# Reading a Nanobody Interface One Mutation at a Time

The target is a DUF721 domain-containing protein from the Bacteroidota/Chlorobiota group, and the binder is a nanobody. Residues are numbered sequentially along each chain.

Target sequence: MAKRTQRYKKVLQIDKILGDVVENIVDKKKSPLLRIEMAWNNALSSAIAKNCTPERFRRGVLTVKCTNSIWKSEMLFYKDELIERINKELGEELIKDIFFV

Starting nanobody, the first baseline: QVQLQESGGGLVQAGGSLTLSCAVSGLVSTVRTTGWFRQAPGKEREFVAAIDLKVDYTYYTDSVKGRFTISRDNAKNTVFLQMNSLKPEDTAVYYCAAAPRMLLYNEFLPRDFDYWGQGTQVTVSS

Here is the predicted structure of the unmutated complex.
Amino acid sequence: MAKRTQRYKKVLQIDKILGDVVENIVDKKKSPLLRIEMAWNNALSSAIAKNCTPERFRRGVLTVKCTNSIWKSEMLFYKDELIERINKELGEELIKDIFFV
Amino acid sequence: QVQLQESGGGLVQAGGSLTLSCAVSGLVSTVRTTGWFRQAPGKEREFVAAIDLKVDYTYYTDSVKGRFTISRDNAKNTVFLQMNSLKPEDTAVYYCAAAPRMLLYNEFLPRDFDYWGQGTQVTVSS
Repeated sequence: MAKRTQRYKKVLQIDKILGDVVENIVDKKKSPLLRIEMAWNNALSSAIAKNCTPERFRRGVLTVKCTNSIWKSEMLFYKDELIERINKELGEELIKDIFFV
Repeated sequence: QVQLQESGGGLVQAGGSLTLSCAVSGLVSTVRTTGWFRQAPGKEREFVAAIDLKVDYTYYTDSVKGRFTISRDNAKNTVFLQMNSLKPEDTAVYYCAAAPRMLLYNEFLPRDFDYWGQGTQVTVSS
């Protein structure tokens, strides 16, 4: 319903509205979590990639699920190095912290 | 100060088996990852297999998967490489290597390892 209402105003504001929609679609297509998942799986060892999986990314905090408490404990020890390497792989300082679950 | 001593190399016919041993001595409690590299004549030293001694995870290069098994005996501070179904292309000097840290990245390079043995020759005849 809301999208149909905007279509009705189409002629006067279509360039702006279409530009906003295209930018939102492109932003969703290149979501930060998808980029982080690719960097994680490309850069990190198979042991880490198999046992620790990115699940959520919000406000600079990446949530990573680990298969057990041993892996969670190990990842906590290397947290700062992991943040640095994944941000380097991403080309920007996107990740501020990681929460291991 | 960590020292590594390989043993078990030798001459074997194709299809045969060998077990390599790597005895770890010195500050053994500092060793986290132990592995094997090999170097054939005229080639670069290449990764074969490794084991992370704390999380008990093993790594293998693709060409040896299913044929080689890395294992450990913590009581003897020894890591083993069981090599089965050997091929002439497995002929190389095999080096034991060790590092005080987990292998974090998807590259297994000689510079990631701090300690090295002197190597043991494995020759696989046709």

All the structures and binding effects below are computed estimates, and only experiments could confirm them.

## L to F at position 104

In the binder's third binding loop, CDR3, L104 packs on the target's I48, Y78 and E81, and its backbone hydrogen-bonds with the backbone of S45. Does a larger, aromatic side chain here reduce the binder's affinity for the target?

Yes, predicted affinity falls by a large margin, so the baseline stays. Yet F104 keeps every old contact and adds the target's L82 and R85. Elsewhere, the binder's Y57 loses its contacts with S46. The ring may simply be too bulky for this spot, though the contacts don't settle it.

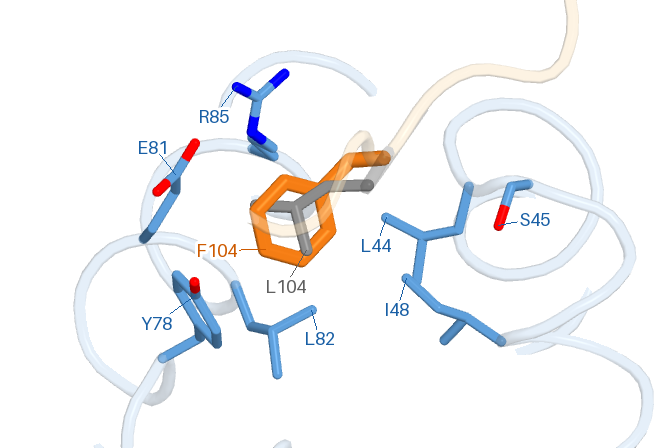
L104F in close-up, with the old side chain in gray, the new one in orange and the target's L44, S45, I48, Y78, E81, L82 and R85 in blue. Throughout, dashed lines are the polar contacts of just the one model drawn; only those that persist from model to model count as bonds in the text.

## P to L at position 100

P100, also in CDR3, has no steady contact with the target. What binding outcome should we expect from L here, relative to the baseline?

Likely improved: the predicted gain is plain, and L100 joins the baseline. The new residue still touches nothing on the target. Its neighbor R101, however, now packs on the target's Y78 and forms a salt bridge with E81. The benefit is probably indirect, coming through that pairing of opposite charges.

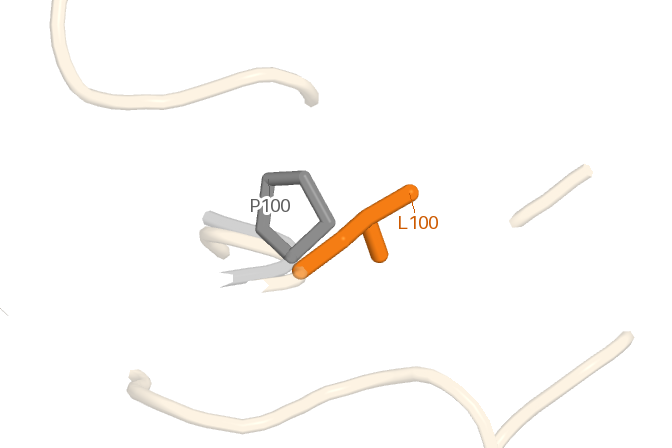
P100L in close-up, where no target residue is close enough to be drawn.

## K to N at position 54

K54, in CDR2, packs on the target's E74 and forms a salt bridge with it. N is shorter and uncharged. Does the swap sacrifice binding strength?

No, predicted strength is about the same, and the baseline stays as it is. N54 makes only slight contact with E74, so the salt bridge is gone. Apparently this charge pair adds little that the rest of the interface cannot supply.

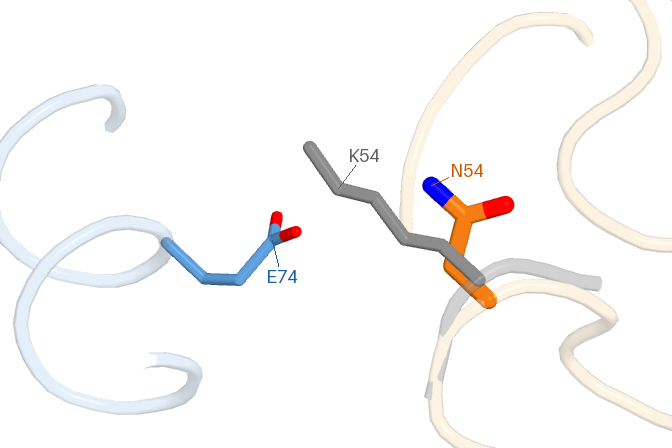
K54N in close-up, with the target's E74.

## Y to S at position 57, with Y to I at position 105

In CDR2, Y57 hydrogen-bonds to the target's S46 and packs on S46 and A47. In CDR3, Y105 packs on L44, E81 and R85 and hydrogen-bonds to E81. Does replacing both aromatic residues improve binding, or is it a liability?

It's a liability, and a large one by prediction; the baseline holds. S57 only grazes A47, while I105 keeps R85 alone. The backbone hydrogen bond from the binder's L103 to S45 also goes. Lost aromatic surface is a reasonable suspect, but the pair cannot say which mutation costs more.

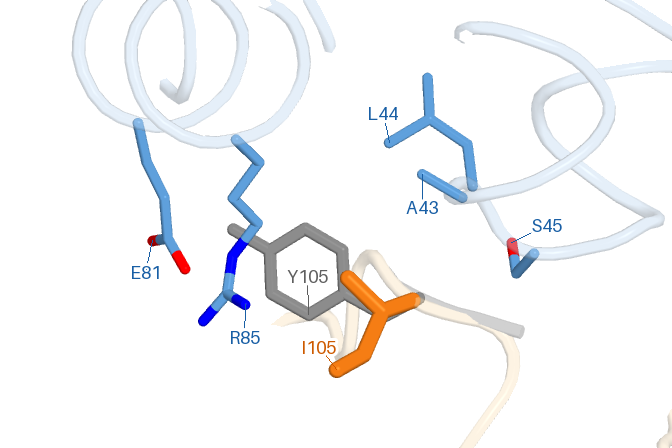
Y105I in close-up, with the target's A43, L44, S45, E81 and R85.

## Y to E at position 105

Now Y105 changes alone, from an aromatic ring to an acid, with the target's basic R85 within reach. Does this variant weaken or strengthen the binder's association with the target?

It weakens it, with a large predicted loss, and the baseline is unchanged. E105 does form a salt bridge with R85, but contact with L44 and E81 disappears. Three contacts elsewhere go too: Y57 with S46, Y59 with S45, and L103's backbone with S45. One new charge pair seems a poor trade for the ring, especially with the acidic E81 nearby.

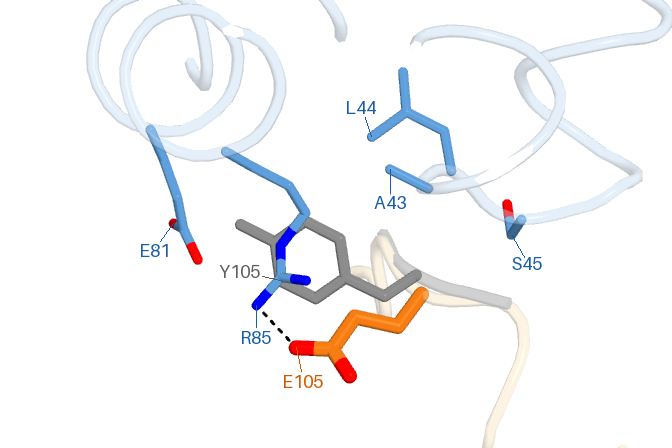
Y105E in close-up, with the target's A43, L44, S45, E81 and R85.

## L to M at position 103, with L to A at position 104

L103 offers a backbone hydrogen bond to the target's S45, while L104 packs on I48, Y78 and E81. Does this double mutation reduce affinity?

Yes, affinity is predicted to drop by a large margin, and the baseline remains. The model cannot place this variant reliably, so there are no new contacts to read. Shrinking L104 to A removes nonpolar surface, which may contribute, but M103 changes at the same time.

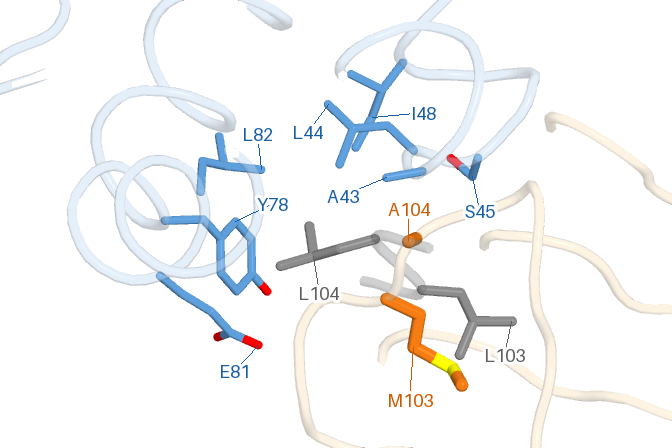
L103M and L104A, with the variant laid onto the baseline's pose, near the target's A43, L44, S45, I48, Y78, E81 and L82.

## Y to F at position 59, with R to S at position 111

Y59, in CDR2, packs on the target's S45 and A47. R111, in CDR3, has no steady target contact. What outcome is expected relative to the baseline?

Likely improved, by a plain margin, so F59 and S111 are both carried forward. F59 packs on the same two residues as before, and S111 still touches nothing. The contacts therefore don't explain the gain, and neither mutation can claim it.

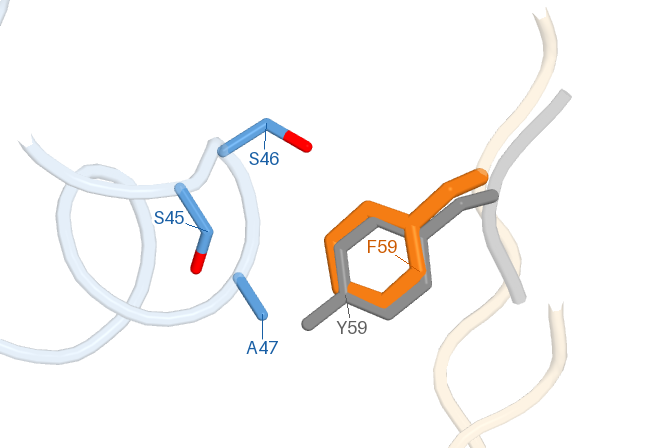
Y59F in close-up, with the target's S45, S46 and A47.

## R to T at position 32, with N to M at position 106

R32, in CDR1, forms a salt bridge with the target's E74. N106, in CDR3, shares a backbone-to-backbone hydrogen bond with A43. Does changing both sacrifice binding strength?

Yes, much of it is predicted to be lost, and the baseline stays. No reliable placement emerges, so the new contacts are unknown. T32 cannot supply the lost positive charge and M106 is bulkier than N, but the blame cannot be divided.

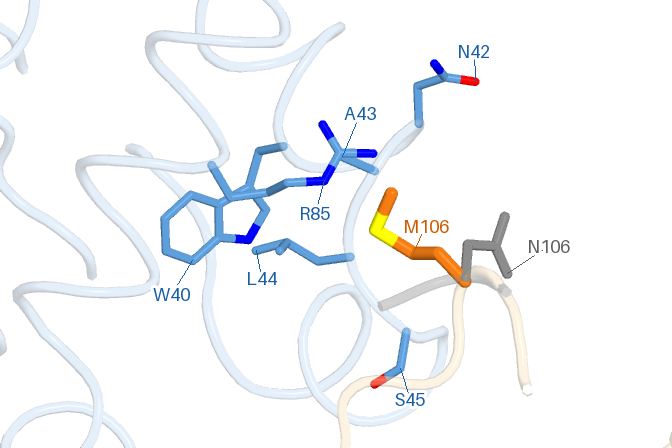
N106M, with the variant laid onto the baseline's pose, near the target's W40, N42, A43, L44, S45 and R85.

## N to A at position 106, with F to I at position 108

N106 returns to the question, this time shrinking to A, while F108, which has no steady target contact, becomes I. Does the pair improve binding, or is it a liability?

It improves binding, by a plain predicted margin, and both mutations enter the baseline. A106 keeps the backbone hydrogen bond with the target's A43 and now packs on it as well. F59 loses its contact with S45. A small nonpolar side chain plausibly suits the space beside A43, though I108 may share the credit.

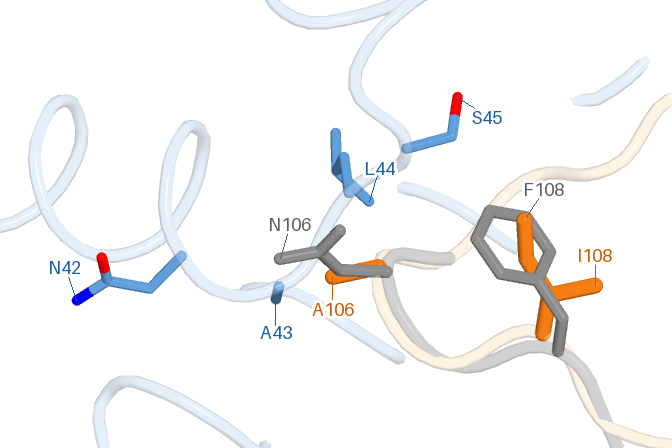
N106A and F108I in close-up, with the target's N42, A43, L44 and S45.

## Y to Q at position 105, with A to L at position 106

In the current baseline, Y105 packs on the target's L44 and R85, and A106 sits against A43. Does this pair weaken or strengthen the association?

It weakens it, by a large predicted margin, so the baseline stands. Q105 makes only faint contact with A43, L44, S45 and R85. L106 keeps its backbone hydrogen bond with A43 but packs on R4 instead. Q lacks the aromatic surface of Y, a likely part of the loss, while the larger L106 may add to it.

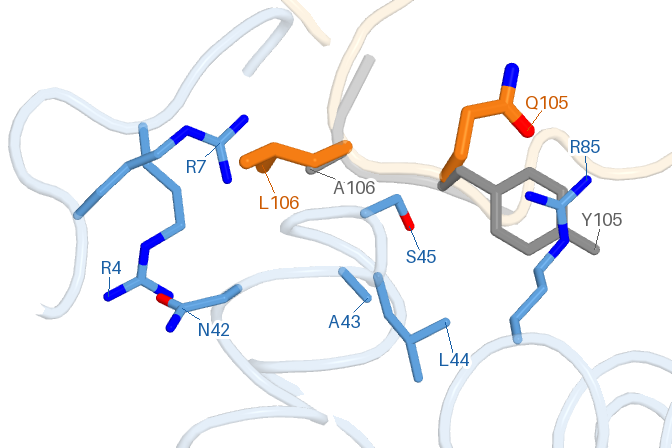
Y105Q and A106L in close-up, with the target's R4, R7, N42, A43, L44, S45 and R85.

## R to F at position 32, with Y to W at position 105

R32 holds its salt bridge with the target's E74, and Y105 packs on L44 and R85. Does giving both positions large aromatic side chains reduce affinity?

Yes, and the predicted decrease is large; the baseline is kept. Once more the model finds no dependable placement. F32 gives up the charge that faces E74, and W105 is bulkier than Y, but the result cannot separate the two.

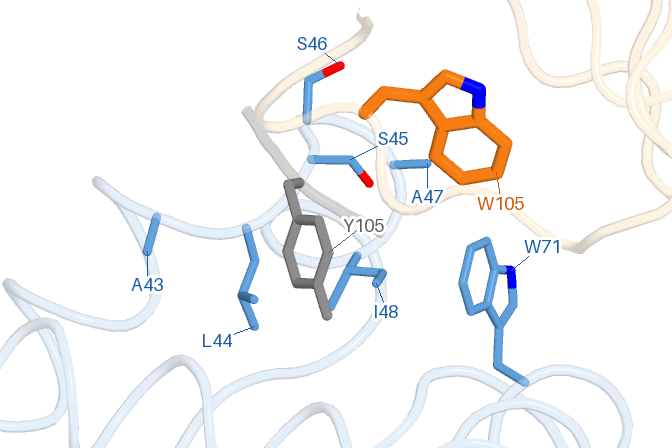
Y105W, with the variant laid onto the baseline's pose, near the target's A43, L44, S45, S46, A47, I48 and W71.

## R to H at position 32, with F to Y at position 59

R32 still pairs with the target's E74, and F59 packs on A47. What should we expect from H32 combined with a return to Y59?

The variant is likely comparable to the baseline, which stays in place. H32 only brushes E74 and Y78, Y59 still packs on A47, and the salt bridge from K54 to E74 is lost, as is A106's packing on A43. As with N at position 54, the charge contacts with E74 look less essential than they first appear.

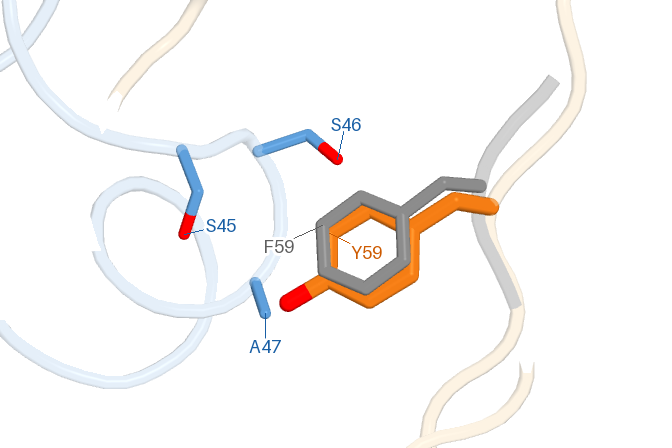
F59Y in close-up, with the target's S45, S46 and A47.

## Y to R at position 57, with L to G at position 104

Y57 hydrogen-bonds to the target's S46 and packs on S46 and A47; L104 packs on I48, Y78 and E81. Does this pair sacrifice binding strength?

Yes, a great deal by prediction, and the baseline remains. The binder settles in a different pose, where R57 forms a salt bridge with E74 and packs on F77, while G104 has only slight contact with I48, W71, E74 and M75. With no side chain, G104 can fill little space, which may matter even with a new salt bridge in place.

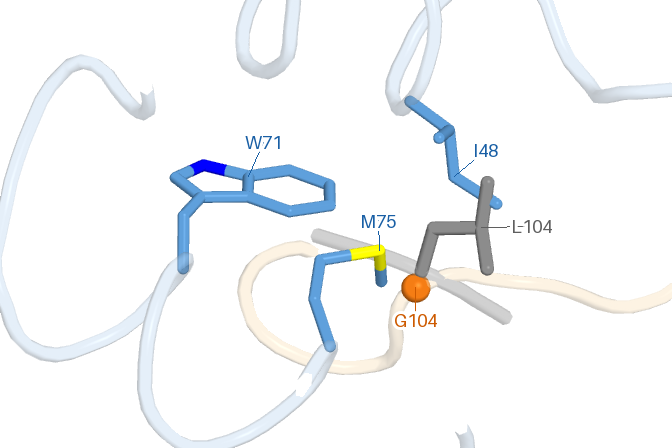
L104G, with the old binder laid onto the new pose, near the target's I48, W71 and M75.

## M to L at position 102, with Y to F at position 105

M102, in CDR3, packs on the target's I48, W71, E74, M75 and Y78, and its backbone hydrogen-bonds to Y78. Y105 packs on L44 and R85. Do these two conservative changes improve binding, or are they a liability?

They're a liability, with a plain predicted loss, so the baseline is unchanged. F105 keeps both of its contacts. L102 holds I48, W71 and Y78 but loses E74, M75 and the backbone hydrogen bond. M's longer side chain may reach more of this surface, though F105 could also play a part.

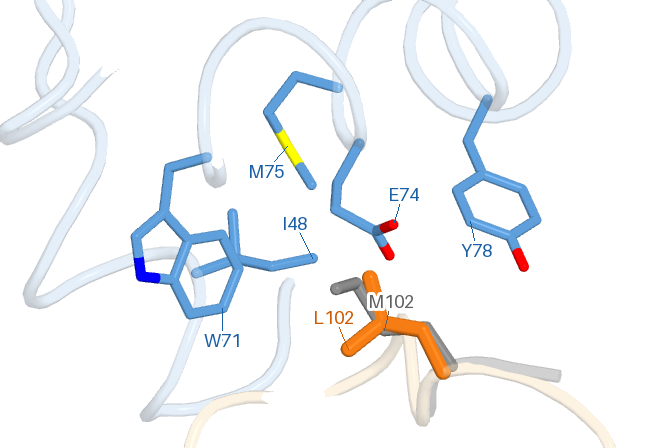
M102L in close-up, with the target's I48, W71, E74, M75 and Y78.

## F to I at position 59, with R to Q at position 101

F59 packs on the target's A47. R101 packs on Y78 and forms a salt bridge with E81. Does this variant weaken or strengthen the association?

It weakens it, and the predicted loss is large; the baseline holds. I59 barely meets S46, Q101 barely meets Y78, and A106 no longer packs on A43. An aromatic ring and a positive charge vanish together, so either could be responsible.

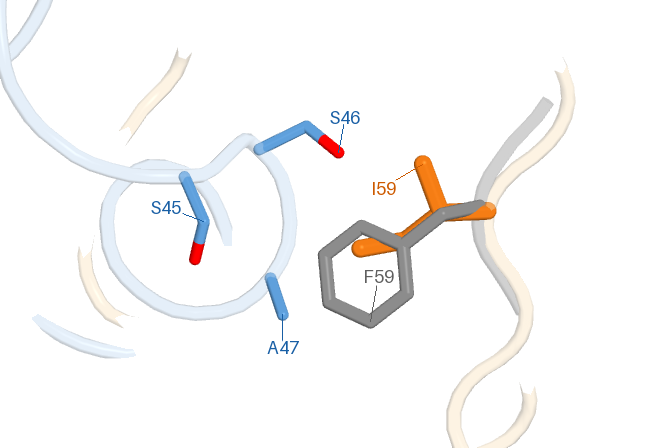
F59I in close-up, with the target's S45, S46 and A47.

## T to I at position 30, with F to Y at position 59

T30, in CDR1, has no steady target contact, and F59 packs on A47. Does this pair reduce affinity?

No, predicted affinity seems steady, and the baseline is kept. I30 still touches nothing, and Y59 packs on A47 just as F59 does. At position 59, either aromatic ring appears to serve.

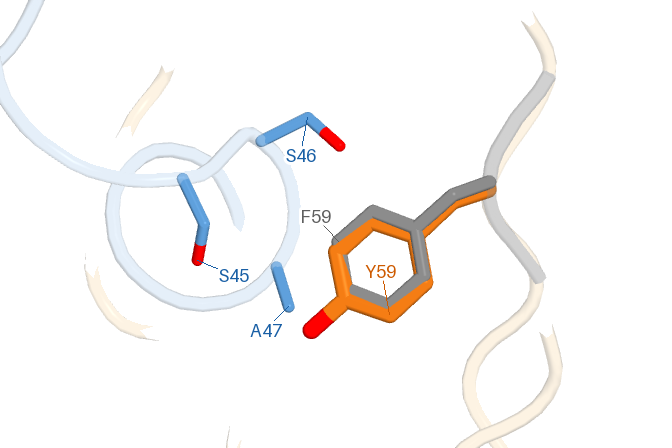
F59Y in close-up, with the target's S45, S46 and A47.

## L to A at position 104

L104 now shrinks alone, with its contacts to I48, Y78 and E81 and its backbone pairing with S45 at stake. What is the expected outcome against the baseline?

Likely impaired, and by a large margin, so the baseline stays. The pose shifts: A104 packs on I48 and W71, but its contacts with S45, Y78 and E81 are gone. K54 loses its salt bridge, M102 its contact with M75, and A106 its packing on A43. The smaller side chain probably leaves too little nonpolar surface to hold the loop in place.

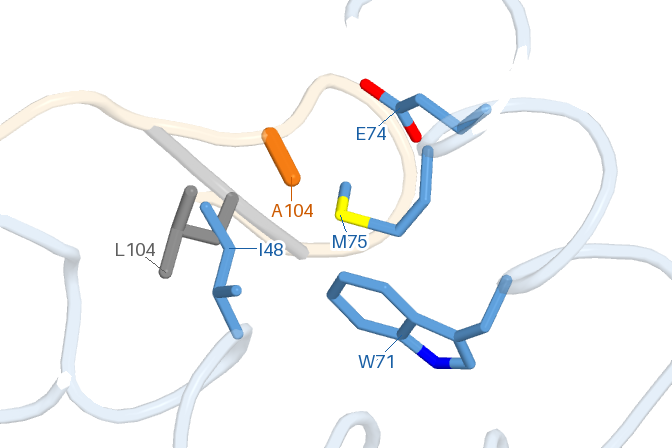
L104A, with the old binder laid onto the new pose, near the target's I48, W71, E74 and M75.

## The best design

The last baseline is the best design overall. It carries P100L, Y59F, R111S, N106A and F108I, and is predicted to bind far better than the start.

Best design: QVQLQESGGGLVQAGGSLTLSCAVSGLVSTVRTTGWFRQAPGKEREFVAAIDLKVDYTFYTDSVKGRFTISRDNAKNTVFLQMNSLKPEDTAVYYCAAALRMLLYAEILPSDFDYWGQGTQVTVSS

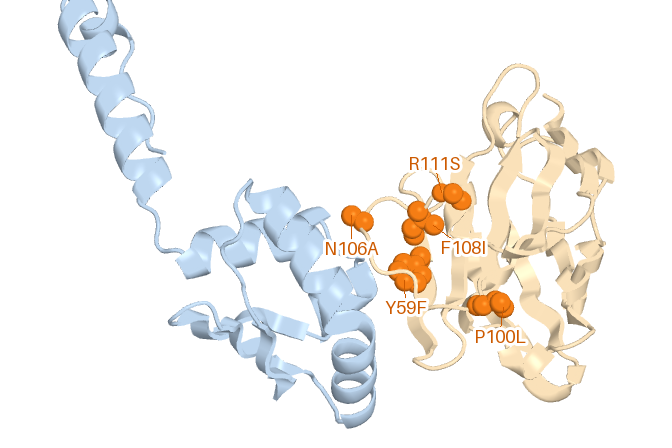
The whole final complex, with the target in pale blue, the binder in pale orange and the side chains that differ from the start as orange spheres.

## What this target wants from a binder

The predictions favor a CDR3 that lays nonpolar and aromatic side chains along the target's L44–I48 stretch and the helix around W71, Y78 and R85. L104 is the clearest anchor: F and A each cost a lot alone, so both extra bulk and lost bulk are best avoided. Y105 matters too. E alone is a large loss despite its salt bridge, and every other replacement came in a losing pair.

M102 looks worth keeping for its broad contact, though its one replacement was paired. Beside the target's A43, the small A106 is favored over M or L, again with partners clouding the comparison. At position 59, Y and F seem interchangeable, while I appeared only in a losing pair. Y57 is a sensible residue to keep, since both replacements failed in company.

Charge deserves a more selective eye. The contacts with E74 seem partly expendable: N54 is neutral alone, and H32 is tolerated in a pair, although T32 and F32 sat in losing ones. R101's pairing with E81 arrived with an improvement and is worth preserving. Finally, P100L suggests that a residue touching nothing can still help its neighbors make contact.